Fitting a minibinder to an archaeal cofactor biosynthesis domain

How does a helix grip a surface made mostly of loops? This site, on a dinitrogenase iron-molybdenum cofactor biosynthesis domain-containing protein from Methanomicrobia, mixes glycines, greasy side chains and charged groups. A binder has to cover nonpolar surface while compensating any polar group it takes out of water.

The target sequence: MEASNTTRIAIPSMTEGGLESDICAHFGSCEFFTLVDISNGKPVGVNALSNASPDGVHNCAAPAILLKESGVDVVIVSGIGGRPLVSLTSKGIRVYGGAFGRVSDALQDFSSGALNELSDQGTCNCSHH

The starting minibinder, 86 residues long: SEEREAERIAEAVGRAFPGDRELQEALRLFTIAMRERLSLREYQDILERLYASYARLKDRSSPEIGRGHRRLLRAMWEKVQAAARQ

This is the structural model for those sequences.
Amino acid sequence: MEASNTTRIAIPSMTEGGLESDICAHFGSCEFFTLVDISNGKPVGVNALSNASPDGVHNCAAPAILLKESGVDVVIVSGIGGRPLVSLTSKGIRVYGGAFGRVSDALQDFSSGALNELSDQGTCNCSHH
Amino acid sequence: SEEREAERIAEAVGRAFPGDRELQEALRLFTIAMRERLSLREYQDILERLYASYARLKDRSSPEIGRGHRRLLRAMWEKVQAAARQ
Repeated sequence: MEASNTTRIAIPSMTEGGLESDICAHFGSCEFFTLVDISNGKPVGVNALSNASPDGVHNCAAPAILLKESGVDVVIVSGIGGRPLVSLTSKGIRVYGGAFGRVSDALQDFSSGALNELSDQGTCNCSHH
Repeated sequence: SEEREAERIAEAVGRAFPGDRELQEALRLFTIAMRERLSLREYQDILERLYASYARLKDRSSPEIGRGHRRLLRAMWEKVQAAARQ
């Protein structure tokens, strides 16, 4: 695997449909992440990564481990609880929130500077209903 | 201001779909939320209404209207986040 000049972005996704997939609003329980590799400001790769739990039980720390092991640099979400946020940031993954629409919409809003980086602040428990 | 710009965007989104009753109600509530302090549950309800309208209309929206609609969603999401910290 080459990791030279690319940035790997993960977006929680409802399907394996790539850029046209809808963003999944519930980071810790989404079945998929769409991984988008960006080089020189342009997408150069799109893959789906399964996040499904076989028994439907969601662990707020497990996605961060999966994403770190997958080489993810940036996560873009609609919203995220405090413990999943800390799990991502403690692994050096930057997190941006307030994204809605499709994966392609999230990427456009991110590249235009419209999204805010989330730092240290969720005080919520890591459980999500 | 950011609130005035959000209201201008809400007007533009509303003009794109003038006969969509659910969108018009969501935008009316949005405008109230930009002007008044509401409860967490009220902000969440407005966000859900805006999101439902976006999901229904996104394939019929121009890129400009779609971006505007997402801007409104983000503004309400920020209201929800701020209210949840209170």

All structures and outcomes here are computed rather than measured, with each change judged from a predicted interface. Every round makes one or more replacements in the incumbent, the best binder so far.

The first round is Lys58Ala + Arg74Lys. On binder helix 3, Lys58 forms a salt bridge with target Asp22. On helix 4, Arg74 pairs with target Asp109, hydrogen-bonds to the Ala114 backbone and rests against Ala114 and Leu115. With both replacements in place, predicted binding falls sharply. No reliable pose emerges, and the loss cannot be assigned to either change alone.

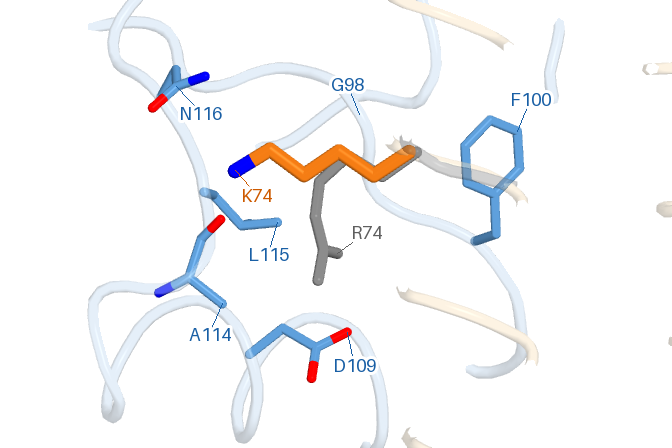
Arg74Lys overlaid on the incumbent's pose, with the old side chain gray, the new one orange and target residues, including Asp109 and Ala114, blue. The close-ups each come from a single predicted structure, whose polar contacts are dashed; the text counts only contacts that most of the models share.

Arg74Asn changes only that arginine, the partner of target Asp109, Ala114 and Leu115. Under this replacement, modelled binding is worse. The pose is uncertain, but a short, neutral asparagine probably cannot span the same partners.

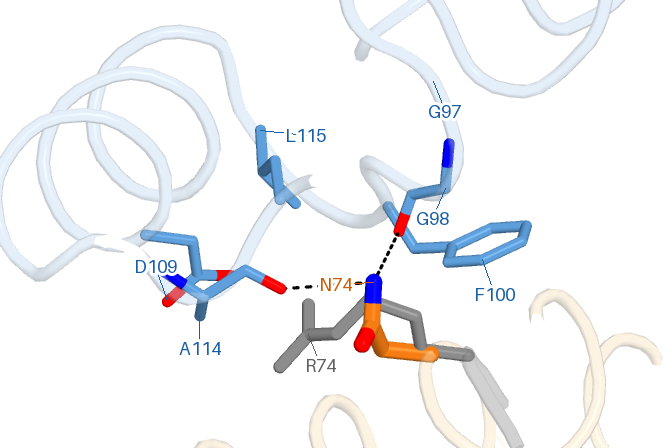
Arg74Asn near target Asp109, Ala114 and Leu115.

Next is Asp59Glu + Trp77Asn. Binder Asp59 pairs with target Arg102, while Trp77 covers target Gly97, Gly98, Phe100 and Leu118 and hydrogen-bonds to the target's Ser78 backbone. The pair leaves the predicted hold far looser, with no dependable pose. Losing the broad indole ring is a plausible cause, though the glutamate may contribute.

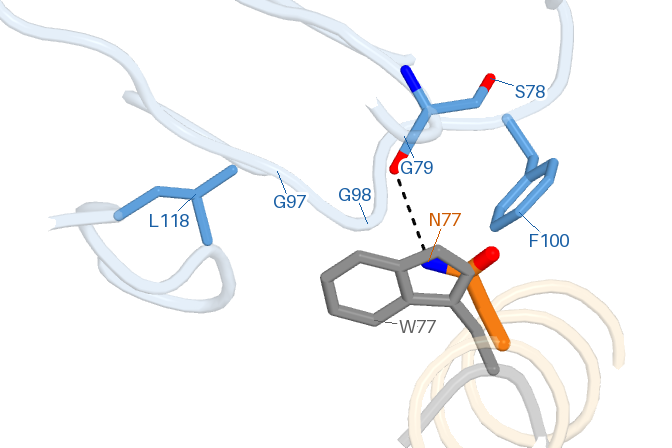
Trp77Asn near target Ser78, Gly98 and Phe100.

Arg85Glu reverses a charge near the end of helix 4, where the arginine has no lasting target contact. With it in place, computed binding stays about level. The glutamate touches target Gly122 to no apparent benefit and is not kept.

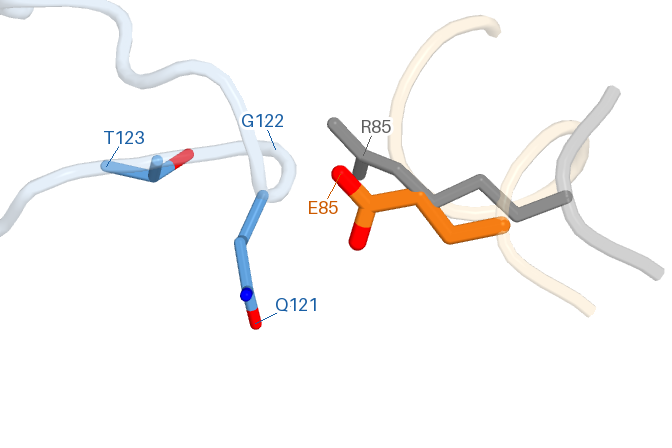
Arg85Glu beside target Gln121, Gly122 and Thr123.

Leu73Lys replaces a helix 4 leucine that lies against target Phe100. Under it, predicted binding is far worse. The binder cannot be placed reliably, perhaps because burying a charge at this greasy contact is costly.

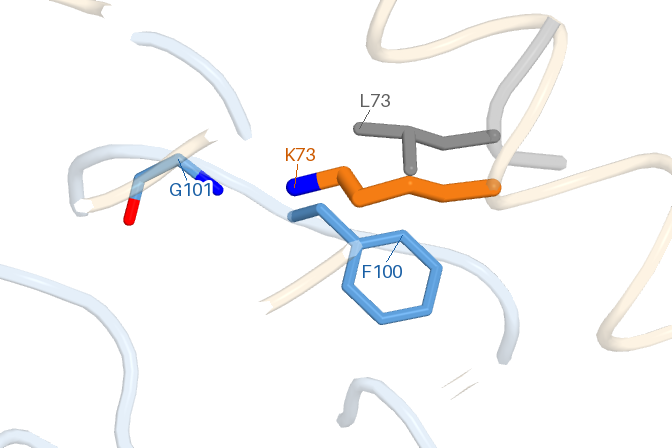
Leu73Lys beside target Phe100 and Gly101.

Lys58Trp exchanges the partner of target Asp22 for a large aromatic ring. It leaves the modelled hold looser, so the starting design remains the incumbent. The geometry is unresolved, but tryptophan's inability to form a salt bridge is a likely factor.

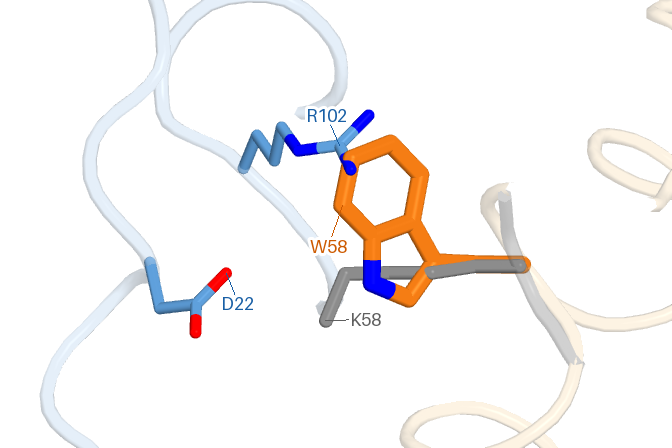
Lys58Trp overlaid on the incumbent's pose, near target Asp22 and Arg102.

Lys58Arg offers that same target aspartate a different positive group. With arginine in place, predicted binding rises sharply, and this variant becomes the incumbent. Arg58 keeps the salt bridge and lies against target Arg102 despite their like charges, while binder Arg70 gains a hydrogen bond to target Gln108. Flat guanidinium groups can stack, especially with acids nearby, which may let arginine supply both packing and charge pairing.

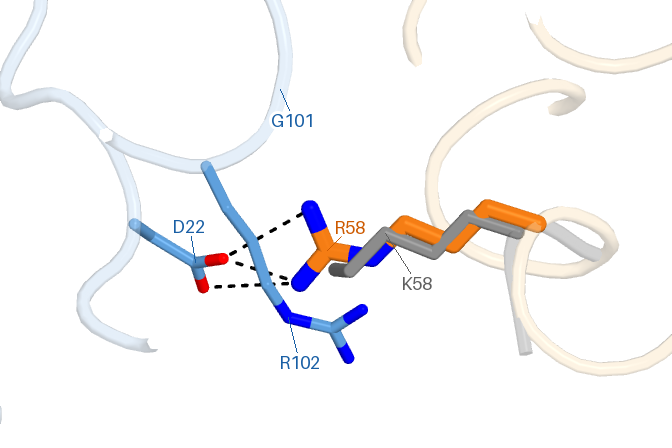
Lys58Arg with target Asp22, Gly101 and Arg102.

Arg70Met + Arg74Ile makes two helix 4 positions nonpolar. Arg70 bridges target Asp105 and Asp109 and bonds to Gln108, while Arg74 contacts target Gly98, Asp109, Ala114 and Leu115. Under the pair, computed binding is far worse. No trustworthy pose results, but the two target aspartates presumably lose their countercharges.

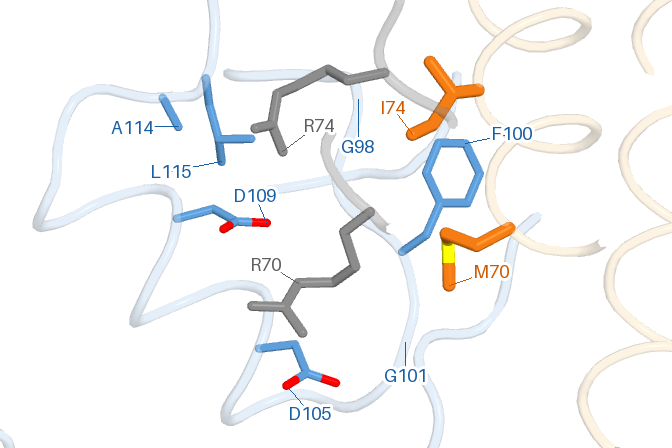
Arg70Met + Arg74Ile near target Asp105, Asp109 and Ala114.

Arg70Lys keeps a positive charge facing target Asp105 and Asp109. It leaves the predicted hold far looser than the incumbent's. Although the pose is uncertain, this suggests that charge alone is insufficient here.

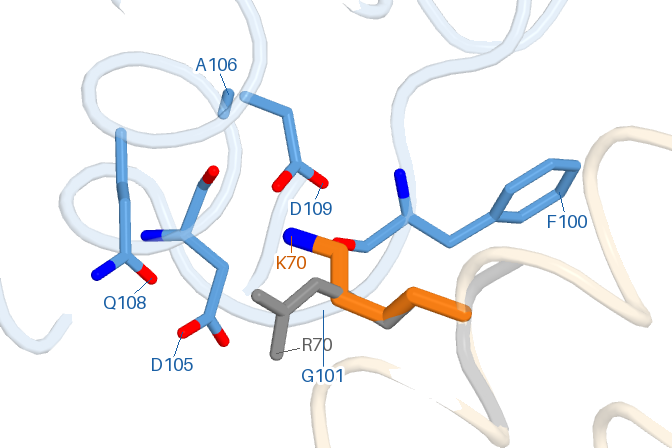
Arg70Lys overlaid on the incumbent's pose, near target Asp105, Gln108 and Asp109.

Arg67Val changes a helix 4 residue that only grazes target Gln108. With valine in place, modelled binding rises, and the replacement is carried forward. Valine also just brushes Gln108, while binder Trp77 gains packing against target Ser78. The local contacts do not explain the gain.

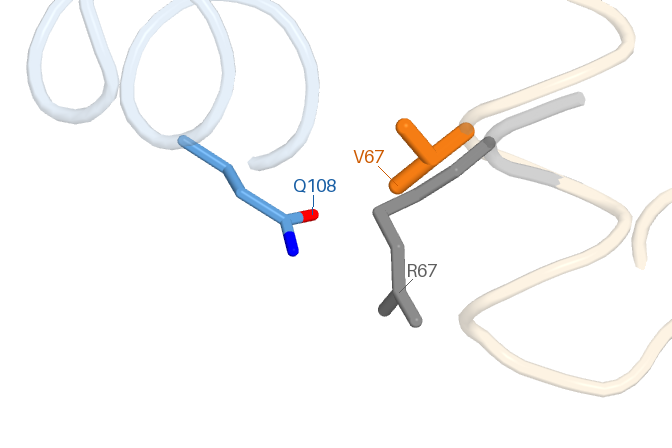
Arg67Val beside target Gln108.

Arg58Met removes the charge from the residue that pairs with target Asp22 and leans on Arg102. Under it, predicted binding is worse. Methionine preserves the packing but loses the salt bridge, suggesting that the charge pair is part of arginine's value.

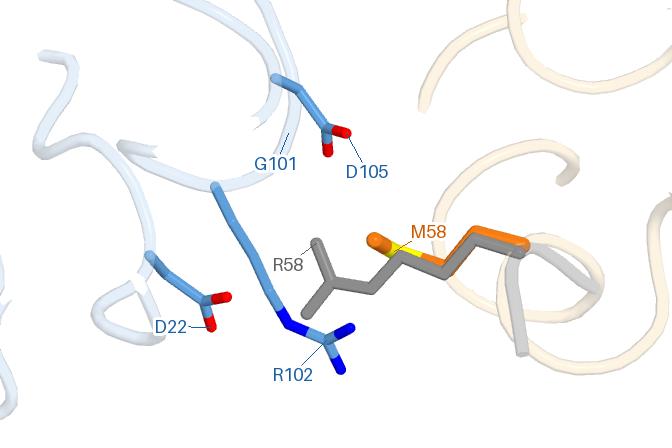
Arg58Met with target Asp22 and Arg102.

Arg74Pro + Glu78Phe alters successive turns of helix 4. In the incumbent, Arg74 contacts target Gly98, Ala114 and Leu115, and Glu78 hydrogen-bonds to target Asn116. The pair leaves the computed hold far looser. Proline loses the bond to the target's Ala114 backbone and merely skims the surface, while phenylalanine rests on Asn116. New contacts elsewhere, including a salt bridge from binder Arg71 to target Asp109, do not compensate. Proline may also distort the helix, though its effect is not isolated.

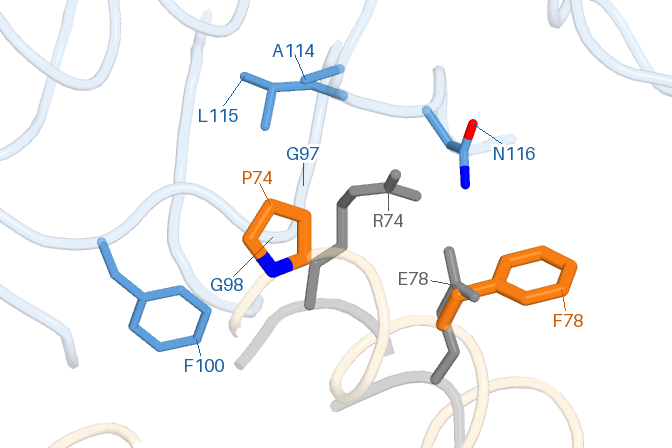
Arg74Pro + Glu78Phe near target Gly98, Ala114 and Asn116.

Tyr51Val shrinks a helix 3 side chain that sits against target Phe100. With it in place, predicted binding rises, giving a new incumbent. Valine still touches the phenylalanine, so a compact nonpolar group may simply fit beside that ring more comfortably.

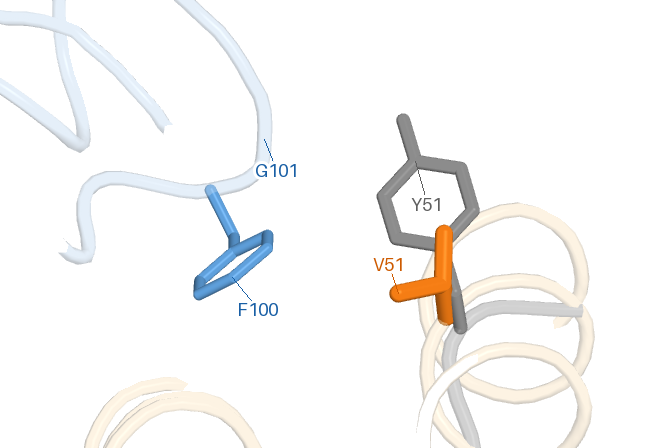
Tyr51Val beside target Phe100 and Gly101.

Leu73Ala + Glu78Leu trims another neighbor of target Phe100 and replaces the hydrogen-bond partner of target Asn116. Under the pair, modelled binding is better, and both are kept. Ala73 still meets Phe100, Leu78 lightly brushes target Asn116 and Cys124, and binder Tyr54 now settles against target Asp105. Less bulk may let the helices seat better, but neither replacement can take sole credit.

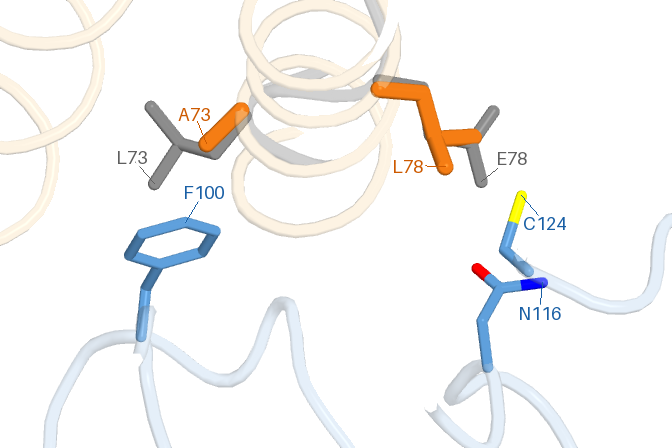
Leu73Ala + Glu78Leu with target Phe100, Asn116 and Cys124.

Arg70Lys now appears in this newer incumbent, where the arginine still engages target Asp105, Gln108 and Asp109. It leaves the predicted hold far looser. Lysine retains both salt bridges but loses the Gln108 hydrogen bond and the packing against Asp105. Binder Tyr54 and Arg74 also lose their packing against target Asp105 and Gly98, respectively. Arginine's broad head, with its several hydrogen-bond donors, seems to organize this whole patch.

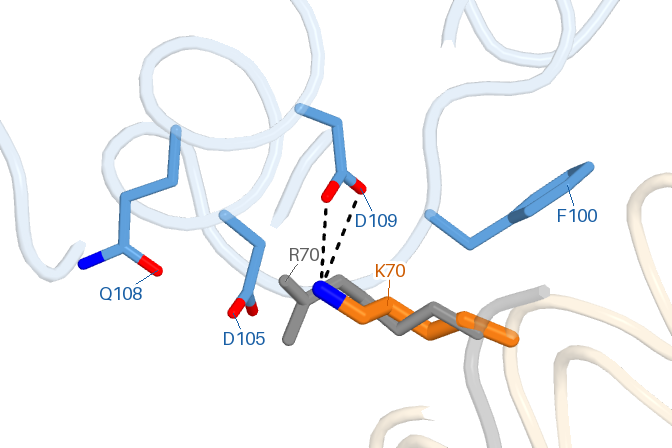
Arg70Lys with target Asp105, Gln108 and Asp109.

Leu78Gln puts a polar group where leucine skims target Asn116 and Cys124. With it in place, computed binding stays about level, and leucine remains. Glutamine scarcely reaches Asn116, which suggests a tolerant edge position.

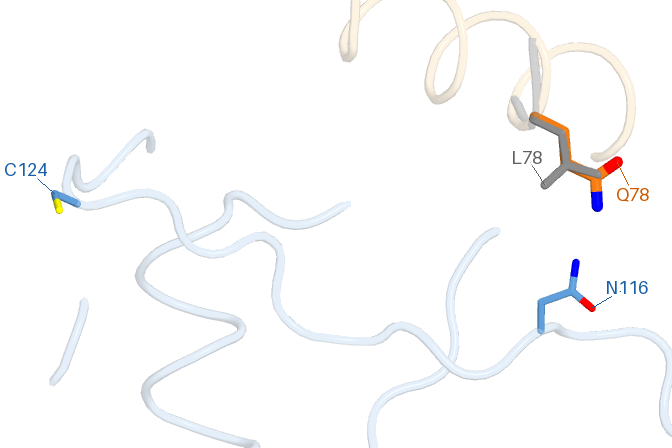
Leu78Gln near target Asn116 and Cys124.

Arg58Pro + Trp77Tyr changes both the partner of target Asp22 and Arg102 and the ring covering target Gly97, Gly98, Phe100 and Leu118. Under the pair, predicted binding is far worse. Proline makes no lasting contact, and binder Asp59 loses its bridge to target Arg102. Tyrosine touches target Gly79, Gly98 and Phe100 but lacks tryptophan's bond to the Ser78 backbone. A disturbed helix, the smaller ring or both could be responsible.

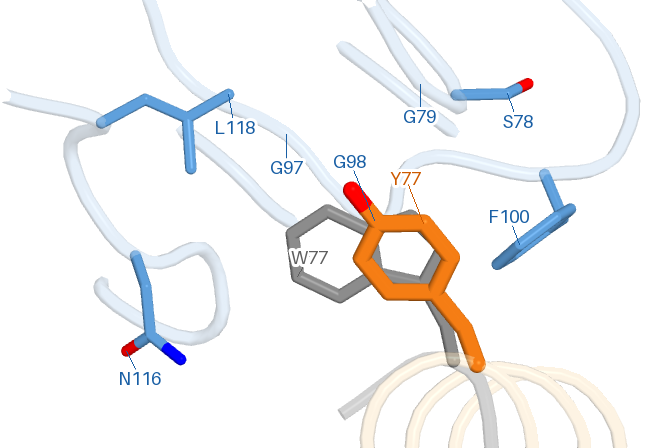
Trp77Tyr among target Ser78, Gly79, Gly98 and Phe100.

Arg70Trp sets an aromatic ring where the helix 4 arginine pairs with target Asp105 and Asp109 and bonds to target Gln108. It leaves the computed hold far looser than the incumbent's. The binder's placement is unclear, but a bulky, neutral indole is probably a poor match for two acidic side chains.

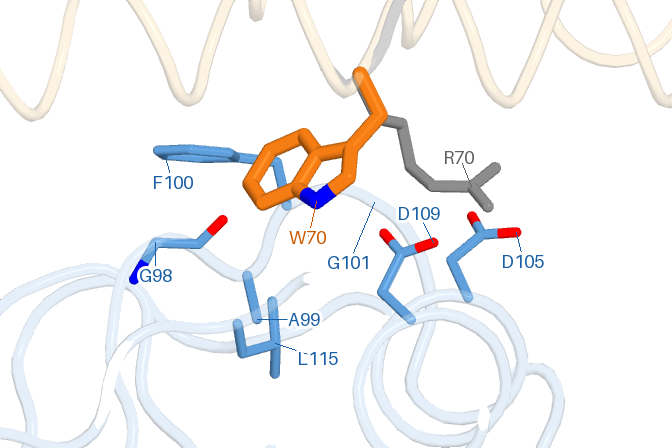
Arg70Trp overlaid on the incumbent's pose, near target Phe100, Asp105 and Asp109.

Leu57Ile shifts the branching of a helix 3 residue with no persistent target contact. With it in place, modelled binding stays about level. Isoleucine does not engage the target either and is not adopted.

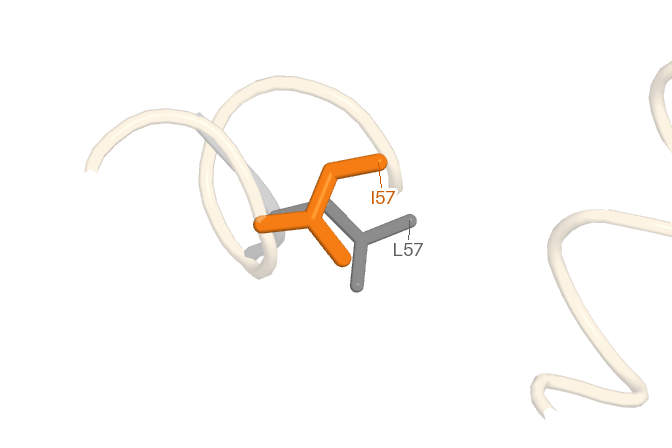
Leu57Ile, with no target residue close enough to be drawn.

The best design overall carries Tyr51Val + Lys58Arg + Arg67Val + Leu73Ala + Glu78Leu. Its interface is confidently modelled, and its predicted binding is far better than the starting design's.

Its sequence: SEEREAERIAEAVGRAFPGDRELQEALRLFTIAMRERLSLREYQDILERLVASYARLRDRSSPEIGVGHRRLARAMWLKVQAAARQ

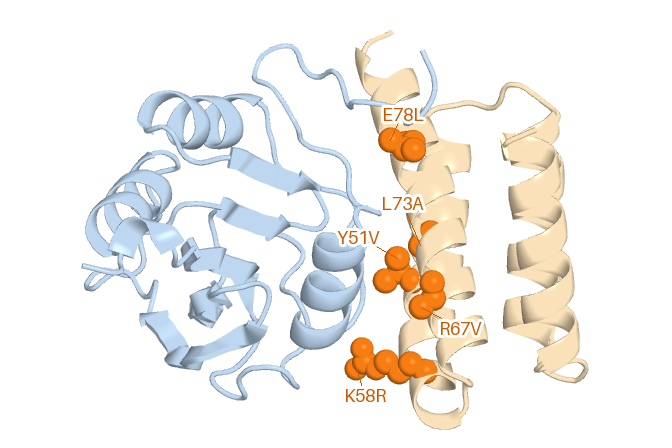
The final complex, with the target pale blue, the binder pale orange and side chains that differ from the start as orange spheres.

Against this target, the predictions favor arginine at binder positions 58, 70 and 74, each combining a salt bridge with other contacts. Arg58 pairs with target Asp22 and lies against target Arg102, which binder Asp59 also engages. Arg70 ties together target Asp105, Gln108 and Asp109, with binder Tyr54 bonding to Asp105 as well. Arg74 joins target Asp109 to the backbone of Gly98 and Ala114.

Around target Phe100, they favor compact nonpolar residues, as with binder Val51 and Ala73 alongside Leu47, and a tryptophan at 77 to cover the neighboring glycines, although that tryptophan is never varied alone. Valine is preferred to arginine at binder position 67, while 57, 78 and 85 tolerate the single replacements tried. The predictions argue against lysine at 70 or 73, neutral residues at 58, 70 or 74, and probably proline within either contact helix.